The binder covers a largely hydrophobic surface on a TfoX/Sxy family protein from Geothrix, where loops rich in methionine and phenylalanine lie beside strands and a few charged side chains. The binder itself is a helical minibinder of 70 residues. All structures and binding effects described here are computed, and none is an experimental measurement.

Target sequence: MAVSVSFRTYLLEQLGQVRPVTCRPMFGGLCFFAEGRAFALVAGDTLYFKVDASNRQDFVAAGMGPFLPFGDPDKPMQYYQLPEDVLEDPDQLGPWMAKAIAVAANAARPKGKAKPKAGTAARQATRRK

Starting binder sequence: SEIERRKREALRRGLKQLLRKARALLGKASGKQKATIKRLSFKAEIPDISVDEIFNHYEEAFDLLAKLLQ

Backbone model:
């Protein structure tokens, strides 16, 4: 289902109040860009913001779920529905949008993985007594 | 099962569509991105690929296409 013209226009206005954005058609919906990075998408007249571990809990705490392009809850994309009250309030929208843009910027960075180590007794601060 | 087959084929179609769009943008792709497109294109043709595996490839292709569009 294509995104309605009125919803696209509304999103450009709301998101554009925070910072310049563009959008492009992508896979039957829209993809939104800020600073050349994809930070949001629209499917079925629903707006989703890009998430990772840094911001996912904001969405979960608001009762929002992930984009399921194939309807399978075991196969979520890492884009969560933006709460409508956040979208409608520029004071709330700004911080949520900034986090999603930061997520998009971090995802573009190549990573050399250092192995995280589960320290079971590595910190013995009390031993200094 | 028939549900598993339908999921696999929907994912395969989705992956192939993303890769077709990515190949149309090949002139913007780095050597690493070109190699990724080639590898994912091969993975998309595996007949009995698992739903989990082909979804992982779909996610990878989705992210690649978004980077090429920026």
């Amino acid at each position: 289902m294509a995104v309605s013209v009125s919803f696209r226009t509304y999103l450009l206005e709301q998101l554009g109040q925070v910072r310049p954005v563009t959008c492009r058609p992508m896979f039957g919906g829209l993809c939104f860009f800020a600073e050349g990075r994809a930070f949001a998408l629209v499917a079925g007249d629903t707006l989703y913001f890009k998430v990772d571990a840094s911001n996912r809990q904001d969405f979960v705490a608001a009762g929002m779920g992930p984009f399921l392009p194939f309807g399978d809850p075991d196969k979520p994309m890492q884009y969560y529905q933006l709460p409508e009250d956040v979208l409608e309030d520029p004071d709330q929208l700004g911080p949520w949008m900034a986090k999603a843009i930061a997520v998009a910027a971090n995802a573009a960075r190549p990573k050399g993985k250092a192995k995280p180590k589960a320290g079971t007794a590595a910190r013995q601060a009390t031993r200094r007594k | 099962s028939e549900i598993e087959r339908r999921k696999r084929e929907a994912l395969r179609r989705g992956l192939k569509q993303l890769l077709r769009k990515a190949r149309a943008l090949l002139g913007k792709a780095s050597g690493k991105q070109k190699a990724t497109i080639k590898r994912l294109s091969f993975k998309a043709e595996i007949p009995d690929i698992s739903v989990d595996e082909i979804f992982n490839h779909y996610e990878e292709a989705f992210d690649l296409l978004a980077k090429l569009l920026q």

In the starting design, helix 1 lays Ala10 and Leu11 against target Phe70, and Gln17 against target Phe27. Helix 3 presents Phe55, Tyr58, Phe62, Leu65 and Leu69 to a patch running from target Phe70 and Met77 to Met26 and Phe33. Binder Lys7, Asp52 and Asp63 form salt bridges with target Asp72, Lys75 and Lys50, respectively. Each step mutates the best design so far, and its mutations are carried forward only if the prediction improves.

In step 1, the A10I variant is predicted to bind the target worse than the starting design. Binder Ala10 rests against target Phe70, but with isoleucine there the complex cannot be modelled reliably. A larger, branched side chain may not fit so close to the ring.

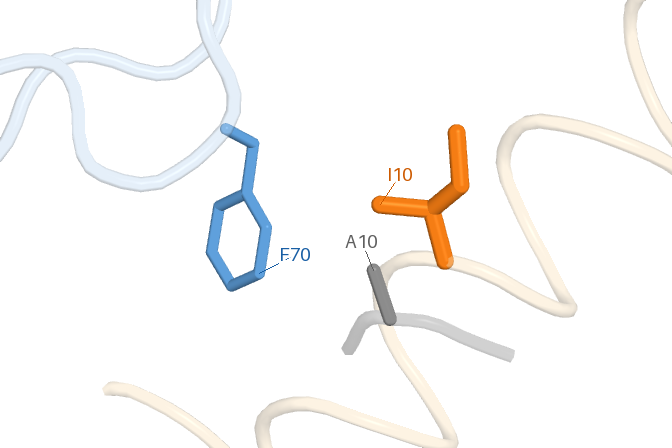
A10I is shown near target Phe70, with the old side chain in gray, the new one in orange and the target in blue. Throughout, dashed lines are the polar contacts of just the one model drawn; the text goes by what most predictions agree on, which may be fewer bonds.

In step 2, L69S sharply lowers predicted binding. Leu69, at the end of binder helix 3, lies against target Met26 and Phe33, whereas the serine variant has no dependable placement. Serine is probably too short and polar to cover these greasy side chains.

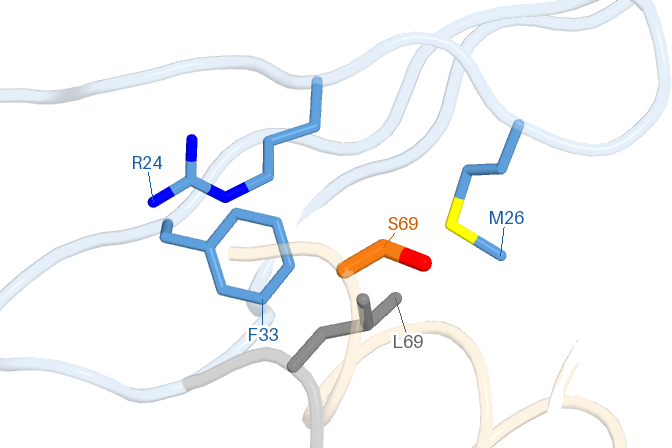
L69S is shown with target Arg24, Met26 and Phe33.

Step 3, F62I, is computed to be strongly unfavorable. Binder Phe62 sits among target Met26, Leu41, Met77 and Tyr79, and the binding mode becomes uncertain without it. Isoleucine is also hydrophobic, so the site seems to need the reach or flat shape of the ring.

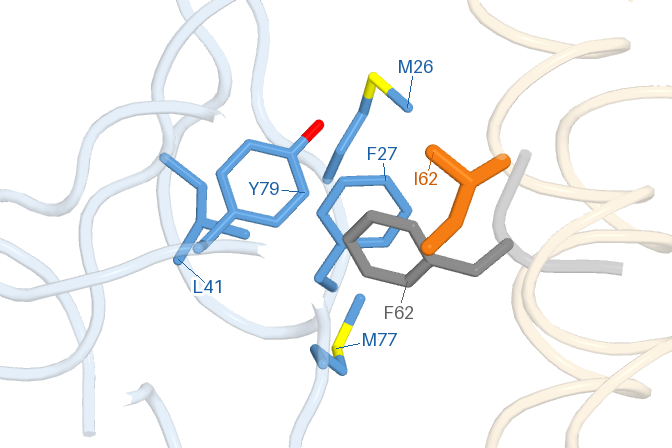
F62I is shown among target Met26, Phe27, Leu41, Met77 and Tyr79.

Step 4 combines Y58F with Q70A, and predicted binding is greatly improved. Binder residue 58 loses its hydroxyl, keeps its contacts with target Pro69, Phe70 and Met77, and adds Phe27. At the binder's terminus, Ala70 still touches target Phe33 but no longer reaches Gly36, while binder Ala66 now meets target Met26. Removing a polar group from hydrophobic surroundings is a plausible benefit, although neither mutation is tested alone. Both are carried forward.

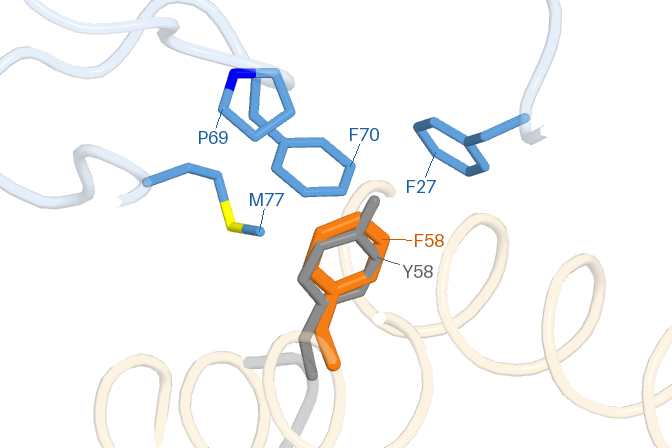
Y58F is shown with target Phe27, Pro69, Phe70 and Met77.

Next to this new best design, the variant of step 5, with D52Q and F58L, is predicted to bind far worse. It removes both the charge that pairs with target Lys75 and the ring that meets target Phe27, Pro69, Phe70 and Met77. No reliable complex emerges, and the two effects cannot be separated here.

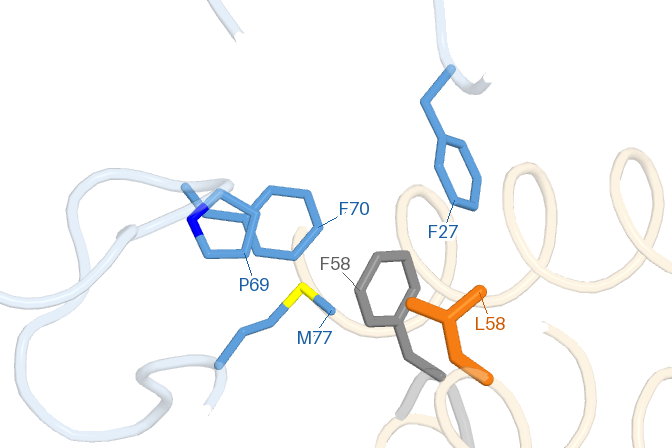
F58L is shown beside target Phe27, Pro69, Phe70 and Met77.

In step 6, A70W greatly lowers predicted binding. Binder Ala70 touches target Phe33, and tryptophan touches Gly36 as well. These contacts do not explain the loss, but they show that touching more of the target need not help.

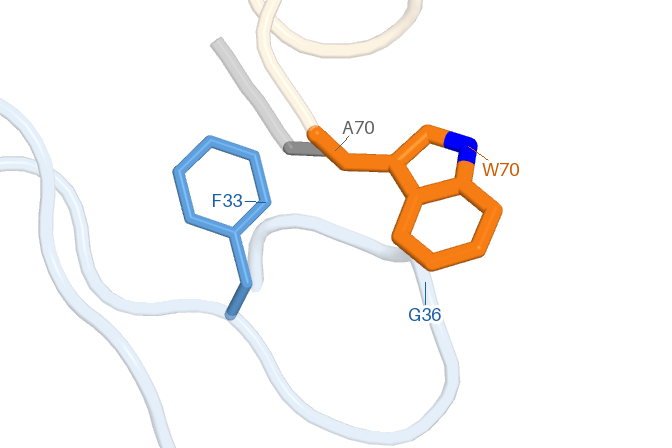
A70W is shown with target Phe33 and Gly36.

Step 7, F55Y, is modelled as highly unfavorable. In the best design so far, binder Phe55 lies against target Lys75, Pro76 and Met77, but the tyrosine variant cannot be placed with confidence. The only addition is a hydroxyl, which may crowd the loop or be shielded from water without finding a hydrogen-bond partner.

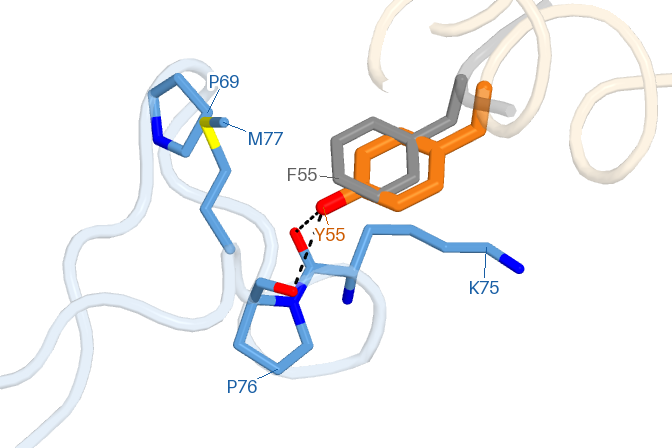
F55Y is shown near target Pro69, Lys75, Pro76 and Met77.

With L69W in step 8, predicted binding is much weakened. Tryptophan keeps the backbone hydrogen bond that binder Leu69 makes to target Arg24, but its side chain leans on that arginine instead of Met26. Binder Phe55 gains target Phe70, while binder Gln17, Phe58 and Ala66 lose target Phe27, Pro69 and Met26, respectively. Such scattered changes suggest that the bulky ring shifts the way the binder sits.

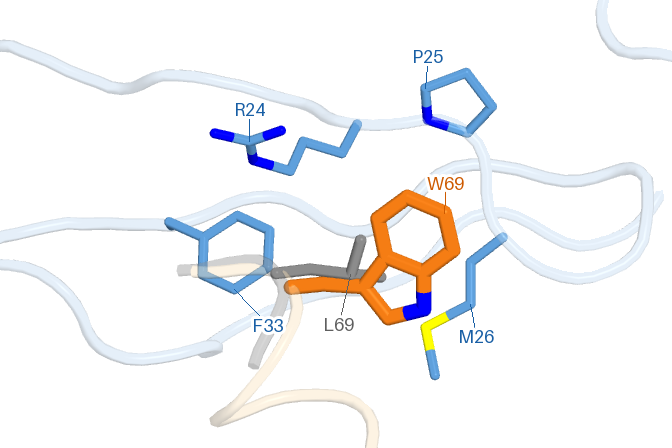
L69W is shown with target Arg24, Pro25, Met26 and Phe33.

The G14F variant of step 9 is predicted to bind far worse than the best design so far. Gly14, in binder helix 1, only grazes target Phe27 and Phe70. The new ring contacts target Phe70, as binder Phe55 now does, but binder Phe58 loses target Pro69. Glycine's lack of a side chain may be what lets this helix approach closely.

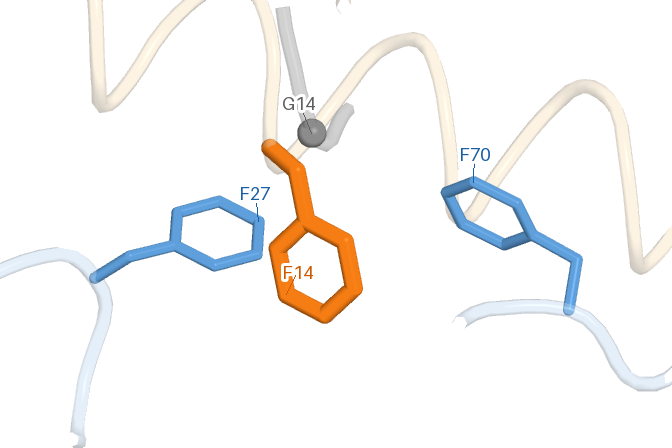
G14F is shown beside target Phe27 and Phe70.

In step 10, K21Y lowers predicted binding. Lys21, farther along binder helix 1, has no persistent contact with the target, whereas tyrosine reaches target Phe27. The added aromatic contact looks reasonable, and the contacts give no clear reason for the decline.

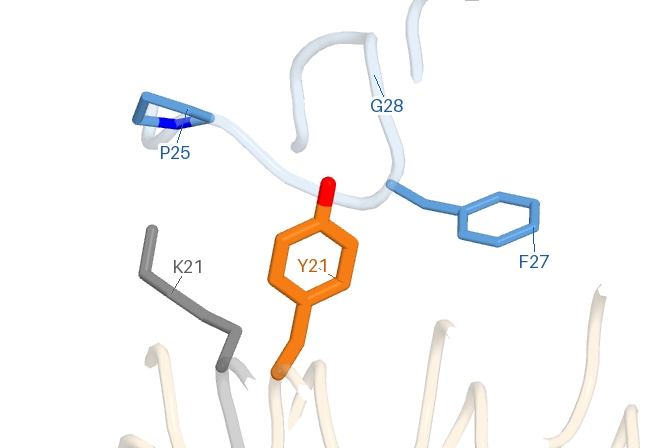
K21Y is shown near target Pro25, Phe27 and Gly28.

Step 11, L11I, is computed to be strongly favorable. Both side chains lie against target Phe70, so the contact changes appear elsewhere. Binder Phe55 exchanges target Met77 for Pro69 and Phe70, and binder Phe62 gains target Phe27. Isoleucine branches nearer the backbone than leucine does, and this change of shape on helix 1 may let helix 3 settle more snugly. The mutation is carried forward.

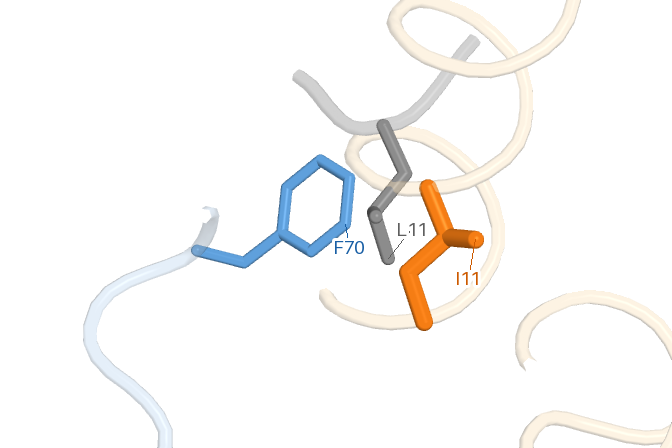
L11I is shown against target Phe70.

With I11E in step 12, predicted binding is greatly weakened. Glutamate still touches target Phe70, but it brings a negative charge close to target Asp72. Binder Val51 also loses target Lys75, and binder Phe62 loses target Phe27. Charge repulsion and a poorer match to the aromatic ring probably both contribute.

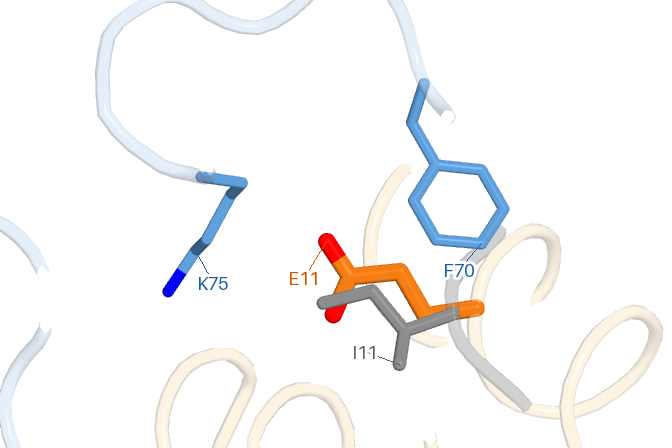
I11E is shown with target Phe70 and Lys75.

Next to the best design so far, the A70S variant of step 13 is predicted to bind about equally well. Serine keeps the contact with target Phe33, touches Gly36 and forms a hydrogen bond to that glycine's backbone. The bond may do little more than replace bonds to water. The binder retains Ala70.

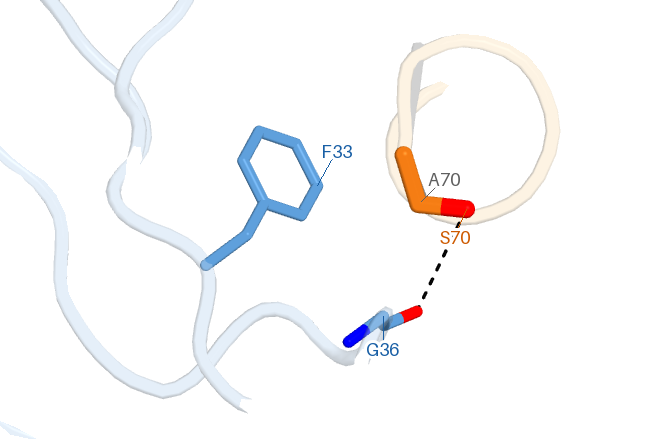
A70S is shown beside target Phe33 and Gly36.

In step 14, Q17K keeps predicted binding about steady. Glutamine and lysine both rest against target Phe27, perhaps through the methylene groups they have in common, which would make the chemistry of the tip less important. The binder retains Gln17.

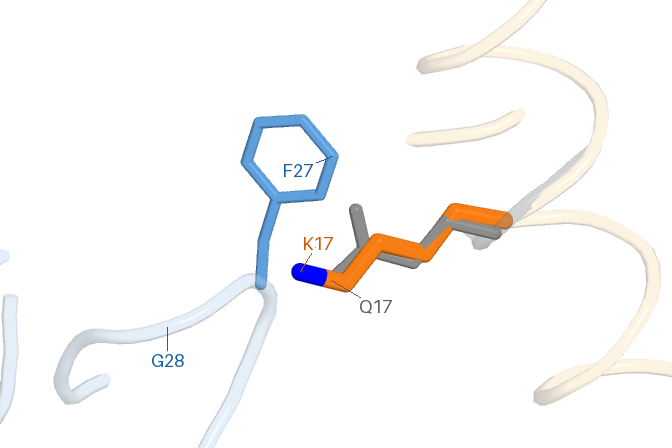
Q17K is shown near target Phe27 and Gly28.

Step 15 pairs F62T with L69R and is modelled as very unfavorable. Beforehand, binder Phe62 contacts target Met26, Phe27, Leu41 and Met77, and binder Leu69 contacts target Arg24 and Met26. Afterward, the binder's position is uncertain. Threonine probably leaves the ring's site underfilled, and arginine could be repelled by target Arg24, but the share of each is unknown.

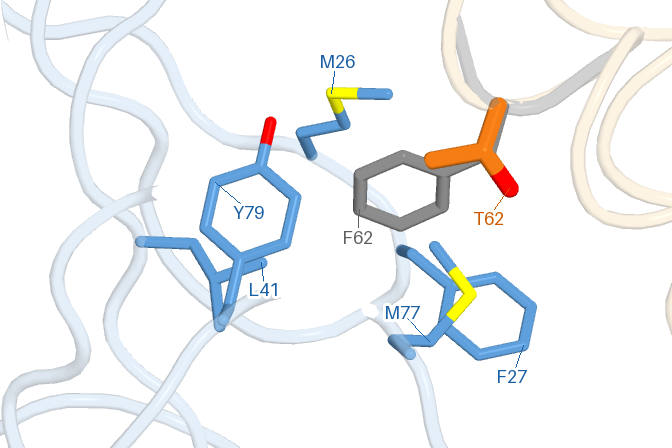
F62T, with the variant laid onto the earlier design's pose, is shown among target Met26, Phe27, Leu41, Met77 and Tyr79.

With K21E in step 16, predicted binding is improved. Where lysine had no lasting partner, binder Glu21 forms a hydrogen bond to the backbone of target Phe27. A carboxylate can accept a bond from a backbone NH, as lysine's charged amine cannot, and this may steady the helix against the loop. Binder Phe62 gains target Tyr79 and binder Leu69 gains target Phe33, while binder Phe55 and Glu59 lose target Pro69 and Met77, respectively. The mutation is carried forward.

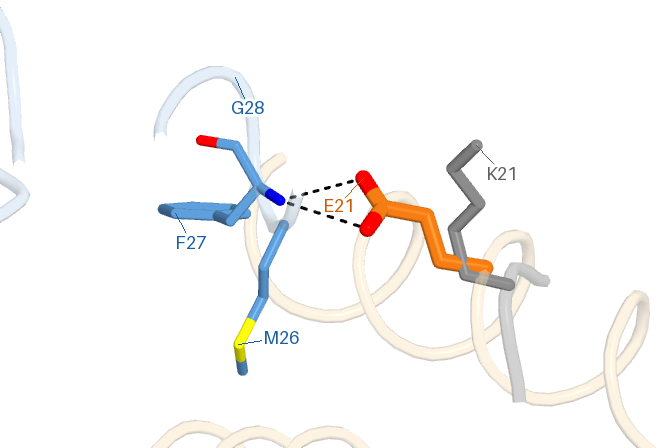
K21E is shown with target Met26, Phe27 and Gly28.

In step 17, the variant with F58L alone is predicted to bind worse than the best design so far. Binder Phe58 spans target Phe27, Pro69, Phe70 and Met77, but leucine reaches only Phe70. It appears too small to bridge the target's loops as the ring does.

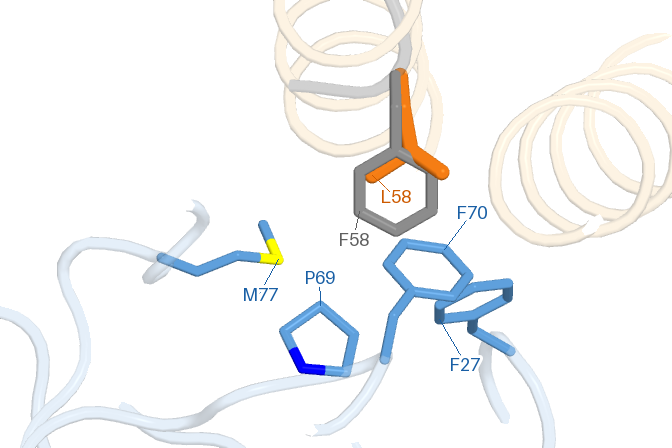
F58L is shown among target Phe27, Pro69, Phe70 and Met77.

In step 18, F58S and F62D together sharply lower predicted binding. These binder rings, a helical turn apart, share target Phe27 and Met77 and cover much of the surrounding patch. With small polar residues in their place, no trustworthy complex is found. Lost hydrophobic contact and the cost of burying a charge are likely causes, though the step isolates neither.

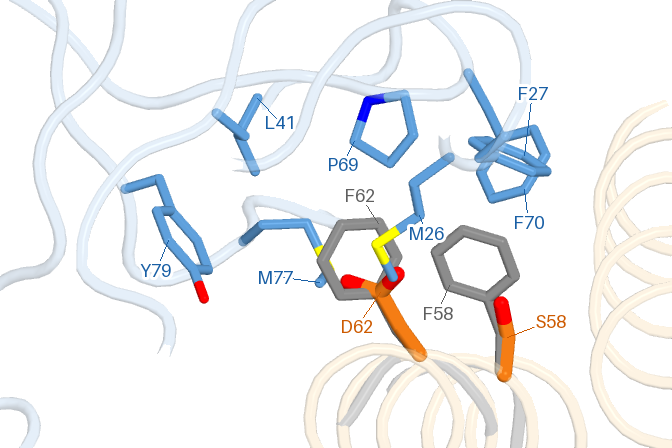
F58S and F62D, with the variant laid onto the earlier design's pose, are shown with target Met26, Phe27, Leu41, Pro69, Phe70, Met77 and Tyr79.

Step 19, G14E, is computed to be unfavorable. Glutamate lies against target Phe27 and Phe70, which glycine only brushed, and binder Gln17 loses its contact with target Phe27. As with phenylalanine at this position, the added side chain may intrude on a close fit, and here it also places a charge beside nonpolar rings.

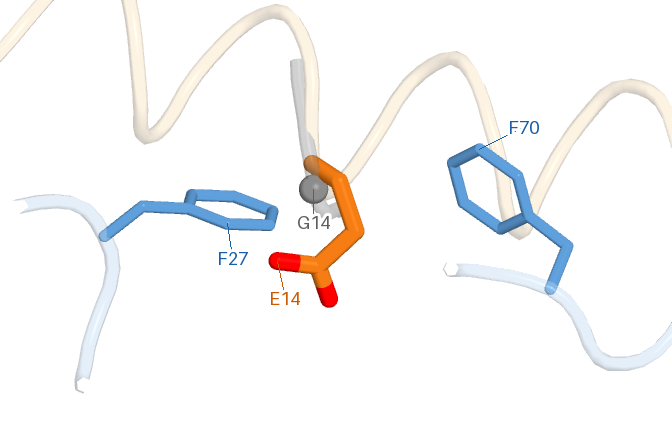
G14E is shown near target Phe27 and Phe70.

The best design of the series carries L11I, K21E, Y58F and Q70A. It is predicted to bind far better than the starting design, and its interface is modelled with confidence.

Final binder sequence: SEIERRKREAIRRGLKQLLREARALLGKASGKQKATIKRLSFKAEIPDISVDEIFNHFEEAFDLLAKLLA

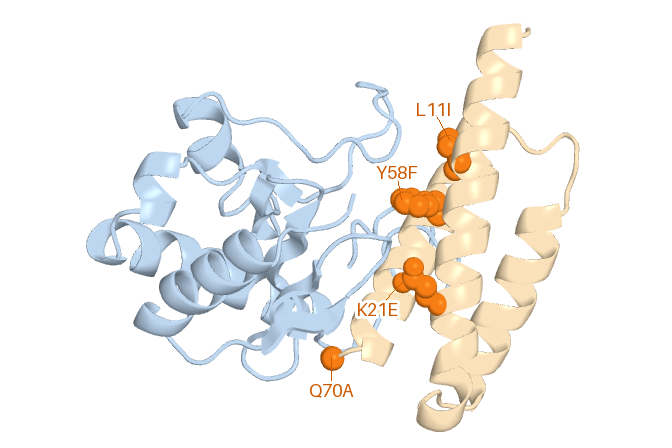
The whole final complex is shown with the target in pale blue, the binder in pale orange and the side chains that differ from the start as orange spheres.

For this target, the predictions favor a binder whose helix 3 presents phenylalanine at positions 55, 58 and 62 and leucine at 69, covering the hydrophobic surface around target Met26, Phe27, Phe70 and Met77. On helix 1 they favor isoleucine at 11 against target Phe70, glutamate at 21 to bond with the backbone of target Phe27, and the small residues alanine at 10 and glycine at 14. Binder Lys7 and Asp52 keep their salt bridges to target Asp72 and Lys75, though neither is tested alone. There is some freedom at binder position 17, which accepts glutamine or lysine, and at 70, which accepts alanine or serine.

The predictions argue against shrinking the binder's rings at 58 and 62, adding a hydroxyl at 55, making 69 polar, or placing a negative charge at 11, near target Asp72. They also disfavor larger side chains at 10 and 14, tyrosine at 21, and tryptophan at 69 or 70. The favored binder matches this hydrophobic surface closely in size and shape, with its polar groups placed where a partner or water can reach them.